Student: The target is the type I restriction enzyme R protein N-terminal domain-containing protein from Candidatus Levybacteria: MTSREITREGPTDITDIQGIAEQQFFLLLKAKLPQRTTVDYESQIFRSSNGGGRIEATVPDFIITKPNGVKIAIEITTENQNGTDPKEKQKRVMRTVAPELRYVVLYRENLMAIQRRHPEFNFFNGKKIKK

The starting nanobody, numbered sequentially: QVQLQESGGGLVQPGGSLRLSCAASGRISDDDIVSWFRQAPGKEREFVAVAILILGLTFYADSVQGRFTVSRDDAKNTVYLQMNSLKPEDTAVYYCAIQKNGVGAPSSTYWGQGTQVTVSS

Tutor: All structures and outcomes here are computed rather than measured, so real binding may differ.

Student: What does N101L do? The binder's N101, in CDR3, only grazes target K91, V104, V105 and Y107.

Tutor: Predicted affinity is much lower, with no reliable binding pose. Such light contacts don't explain it, though the loop may need asparagine's polar amide.

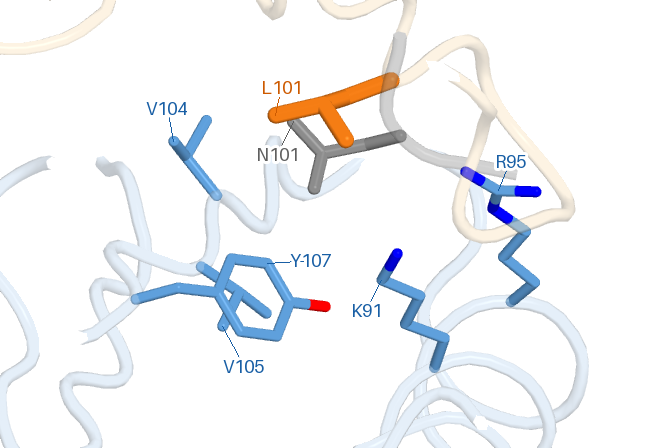
N101L overlaid on the earlier pose near target K91, V104, V105 and Y107, with the old side chain gray, the new orange and target residues blue. Throughout, dashed lines are the polar contacts of just the one model drawn; the text follows the consensus of the predictions, so the two can differ.

Student: And F59Y? This CDR2 phenylalanine rests against target I114 and H118.

Tutor: Predicted affinity decreases sharply. Tyrosine keeps both contacts and adds target R117, but binder L57 loses target K32. The hydroxyl may fit poorly in this partly greasy site.

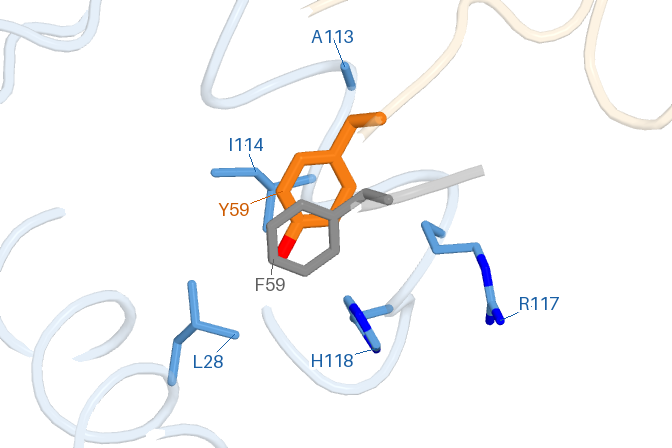
F59Y beside target I114, R117 and H118.

Student: What about I33L+S107D? In CDR1, I33 touches target L106, while S107 in CDR3 brushes target Q81 and D85.

Tutor: The design is expected to be a far weaker binder and has no dependable pose. Aspartate might repel target D85, but either mutation could be responsible.

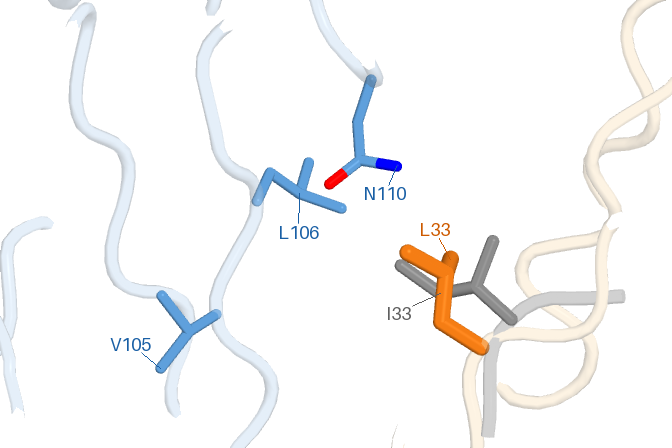
I33L near target V105, L106 and N110.

Student: P106R replaces a CDR3 proline lying against target G83. What happens?

Tutor: Predicted affinity is higher, making this the current lead. Arginine hardly reaches G83, but binder N101 gains a hydrogen bond to target Y103's backbone. Removing the rigid proline may let the loop settle differently.

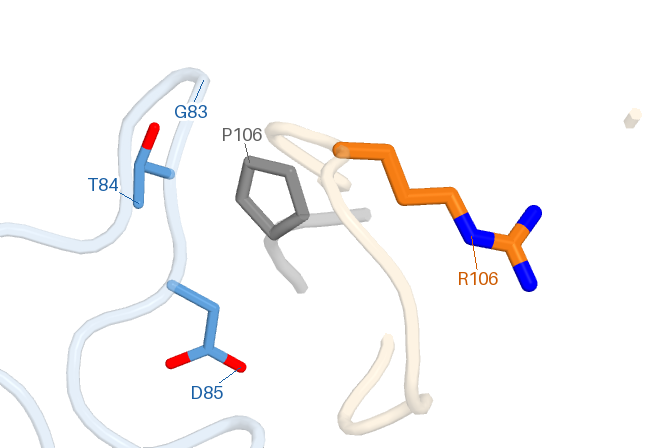
P106R near target G83, T84 and D85.

Student: How does Q99H fare? This CDR3 glutamine hydrogen-bonds to target N110.

Tutor: It is predicted to impair binding greatly. Histidine bonds to target Q81 and E109 and touches target Y107, but the N110 bond goes, as does binder N101's bond to Y103. The ring may unsettle the loop.

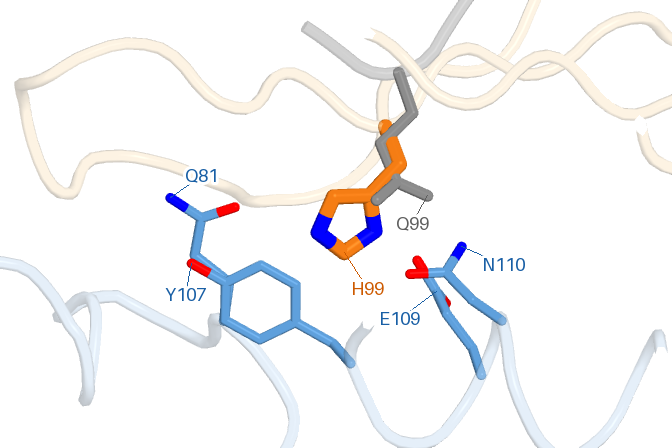
Q99H among target Q81, Y107, E109 and N110.

Student: And D31E, in CDR1? The aspartate forms a salt bridge with target R102 and contacts target V104.

Tutor: Predicted affinity increases, so the current lead now carries P106R+D31E. Glutamate keeps both interactions and hydrogen-bonds to target Y103's backbone, probably thanks to its longer reach. Binder Q99 and G102 also gain bonds to that strand's backbone, although N101 loses its own and CDR2 sheds some packing.

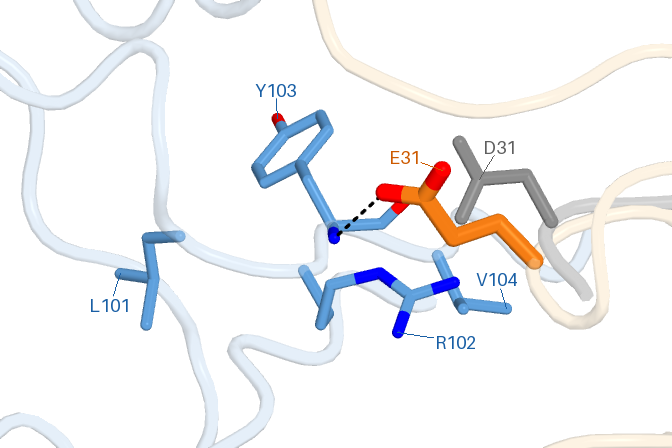
D31E beside target R102, Y103 and V104.

Student: What does F59A do? Binder F59 now sits against target L28, I114 and H118.

Tutor: Predicted affinity falls steeply. Alanine touches target A113 and R117 instead, and binder I52, I54 and L57 each lose a contact. Together with F59Y, this suggests the site wants a large, wholly nonpolar ring.

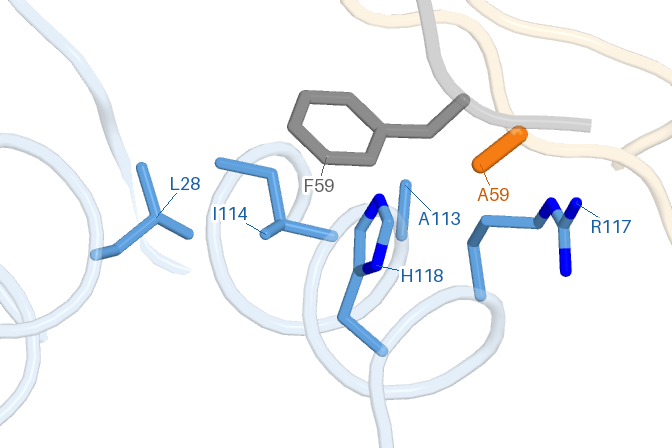
F59A near target L28, A113, I114, R117 and H118.

Student: What about L55K, at a CDR2 leucine nestled against target I64?

Tutor: A much weaker binder is expected, and no convincing pose emerges. Putting a charge into this hydrophobic patch is probably costly.

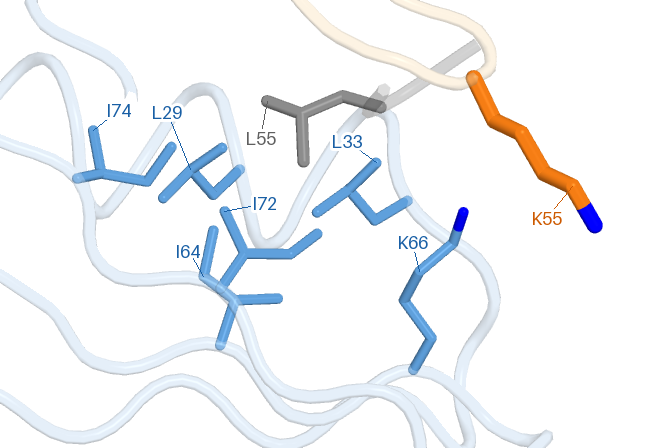
L55K overlaid on the earlier pose near target L33, I64, I72 and I74.

Student: Take G104R+S107Y in CDR3. G104 skims target R95, and S107 hydrogen-bonds to target D85, K91 and Y107.

Tutor: The pair is predicted to improve binding and joins the current lead. Arginine lies against R95. Tyrosine trades serine's bonds for packing on target Q81, D85, Y107 and E109, plus a hydrogen bond to E109. Binder Q99 switches from target V105's backbone to E109. Broader contact may help, but neither mutation can be credited alone.

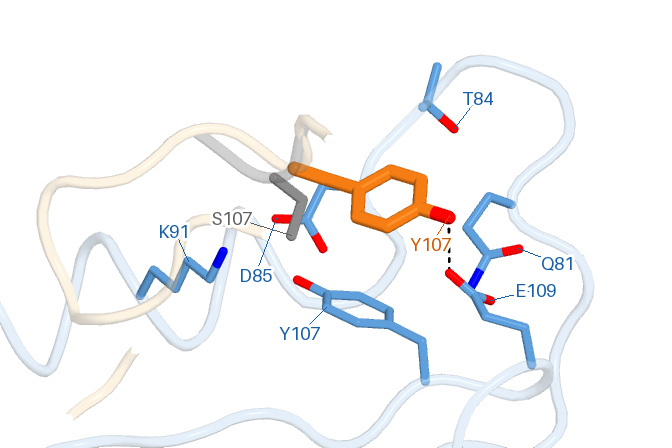
S107Y among target Q81, D85, K91, Y107 and E109.

Student: And S29F? This CDR1 serine scarcely meets target R102.

Tutor: Predicted affinity is lower. Phenylalanine finds no steady partner, while binder E31 loses its bond to target Y103 and I33 leaves target L106. The bulk may displace CDR1.

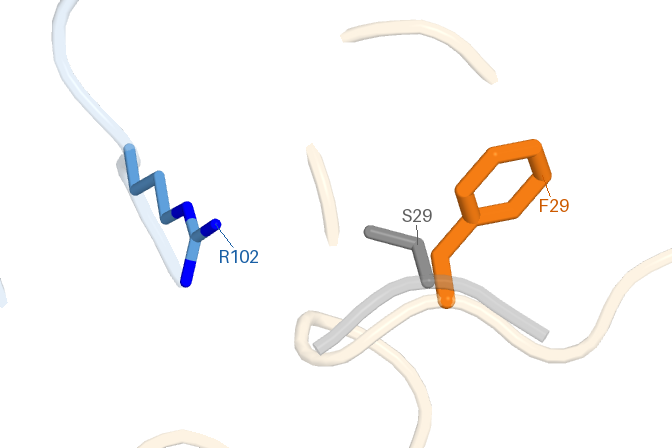
S29F near target R102.

Student: How about L57T? The CDR2 leucine leans on target K32 and L33.

Tutor: Predicted affinity decreases. Threonine only grazes them, and binder F59 picks up K32. The shorter, more polar side chain probably cannot cover that surface.

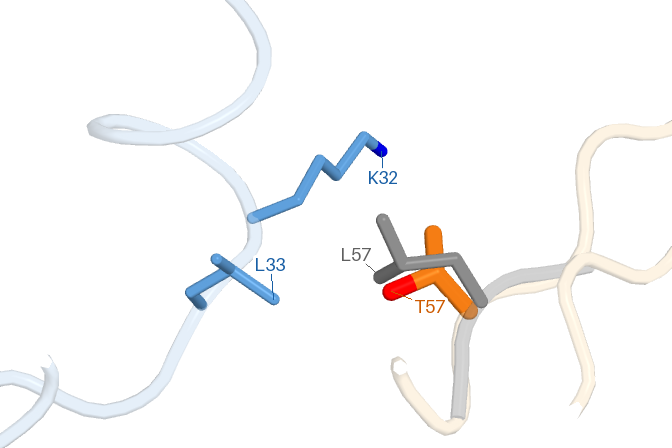
L57T beside target K32 and L33.

Student: What does L57Y+N101K do? L57 has those same contacts, and N101 now touches target V104 and hydrogen-bonds to target V105's backbone.

Tutor: It is predicted to impair binding severely, leaving no trustworthy pose. Tyrosine could crowd its site or lysine could break the backbone bond; their effects cannot be separated.

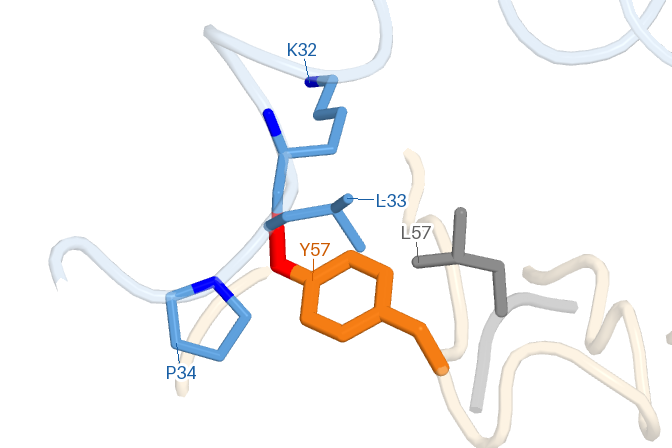
L57Y near target K32, L33 and P34.

Student: And Y107K? The binder's tyrosine contacts target Q81, D85, Y107 and E109, with a hydrogen bond to E109.

Tutor: Predicted affinity is about the same, and the current lead keeps tyrosine. Lysine still rests on target D85 and Y107, bonds to D85 through its backbone and forms a salt bridge with E109. Charge pairing may offset the lost ring.

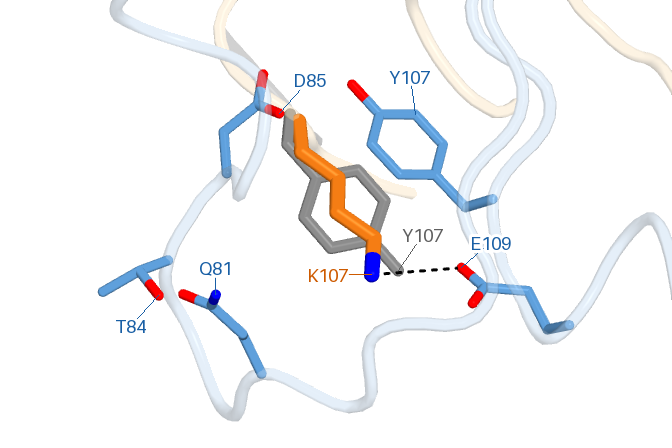
Y107K beside target D85, Y107 and E109.

Student: What about G102E? This CDR3 glycine makes a backbone-to-backbone hydrogen bond with target Y103.

Tutor: The design is expected to be a weaker binder. The glutamate's backbone bonds to target K91 instead, and binder Q99 and N101 lose their respective links to target E109 and V104. Glycine's flexibility may be what permits the strand pairing.

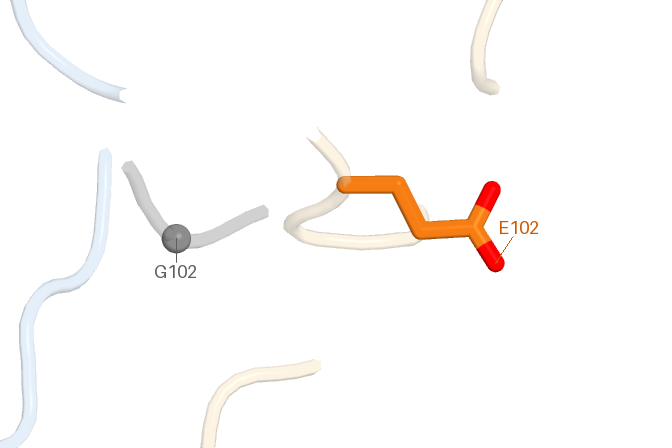
G102E with the old binder overlaid on the new pose, and no target residue close enough to draw.

Student: How does N101K+Y107G fare? Binder N101 holds target V104 and V105, while binder Y107 covers the patch around target D85 and E109.

Tutor: Predicted affinity is far lower, without a credible pose. Glycine gives up the ring's packing, and lysine may disturb the strand contact. Every design replacing N101 so far loses its pose, though only N101L isolates that position.

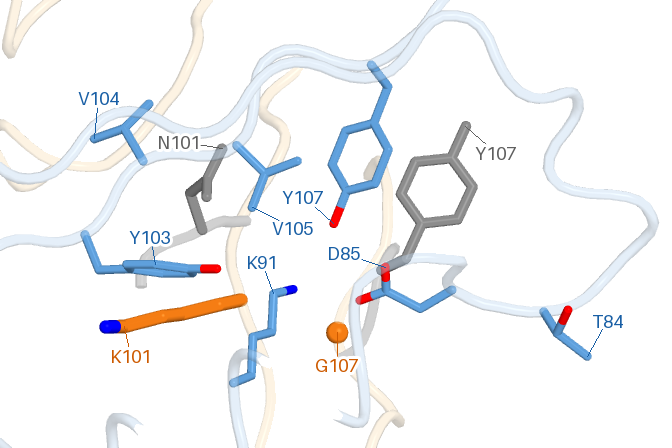
N101K+Y107G overlaid on the earlier pose near target D85, K91, V104, V105 and Y107.

Student: What does Q99H do in the current lead, where Q99 touches target Y107 and hydrogen-bonds to target E109?

Tutor: Predicted affinity decreases here too. Histidine only brushes target Y107, E109 and N110. In both settings, glutamine's flexible amide seems to fit better than a ring.

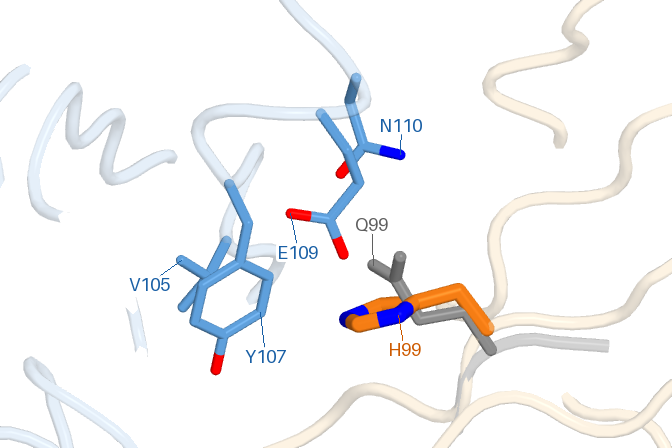
Q99H near target Y107, E109 and N110.

Student: And V50Q+I52E in CDR2? V50 lightly meets target A113, and I52 presses against target L106.

Tutor: Predicted affinity drops greatly, and the model finds no reliable pose. Both mutations bring polar groups to a hydrophobic surface, so either or both could be the cause.

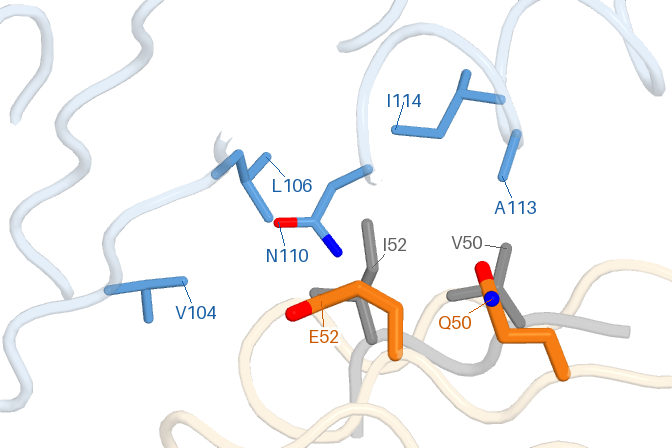
V50Q+I52E near target L106, A113 and I114.

Student: Which design is best overall?

Tutor: The one carrying D31E+G104R+P106R+S107Y, whose predicted affinity is much higher than the starting nanobody's: QVQLQESGGGLVQPGGSLRLSCAASGRISDEDIVSWFRQAPGKEREFVAVAILILGLTFYADSVQGRFTVSRDDAKNTVYLQMNSLKPEDTAVYYCAIQKNGVRARYSTYWGQGTQVTVSS

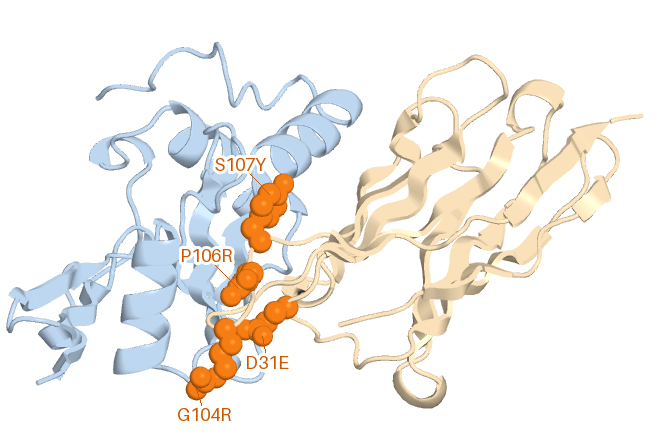
The final complex, with the target pale blue, the binder pale orange and side chains that differ from the start as orange spheres.

Student: So what does this target want from a binder?

Tutor: The predictions favor a hydrophobic core contact: binder I33 and I52 on target L106, L55 on I64, L57 on K32 and L33, and F59 on L28, I114 and H118. Beside target R102 they favor acidic residues, with binder D30 making a salt bridge and the longer E31 reaching Y103's backbone.

In CDR3 they favor glutamine at 99, asparagine at 101 and glycine at 102, which bond to target E109, V105 and Y103 respectively. Tyrosine or lysine at binder 107 suits target D85 and E109, and arginine is preferred to proline at binder 106. Binder R104 contacts target R95, though its own contribution is unknown.

They argue against charged or polar replacements in CDR2's hydrophobic contacts, shrinking L57 or F59, a bulky ring at binder 29, and changes that disturb CDR3's hold on the target strand.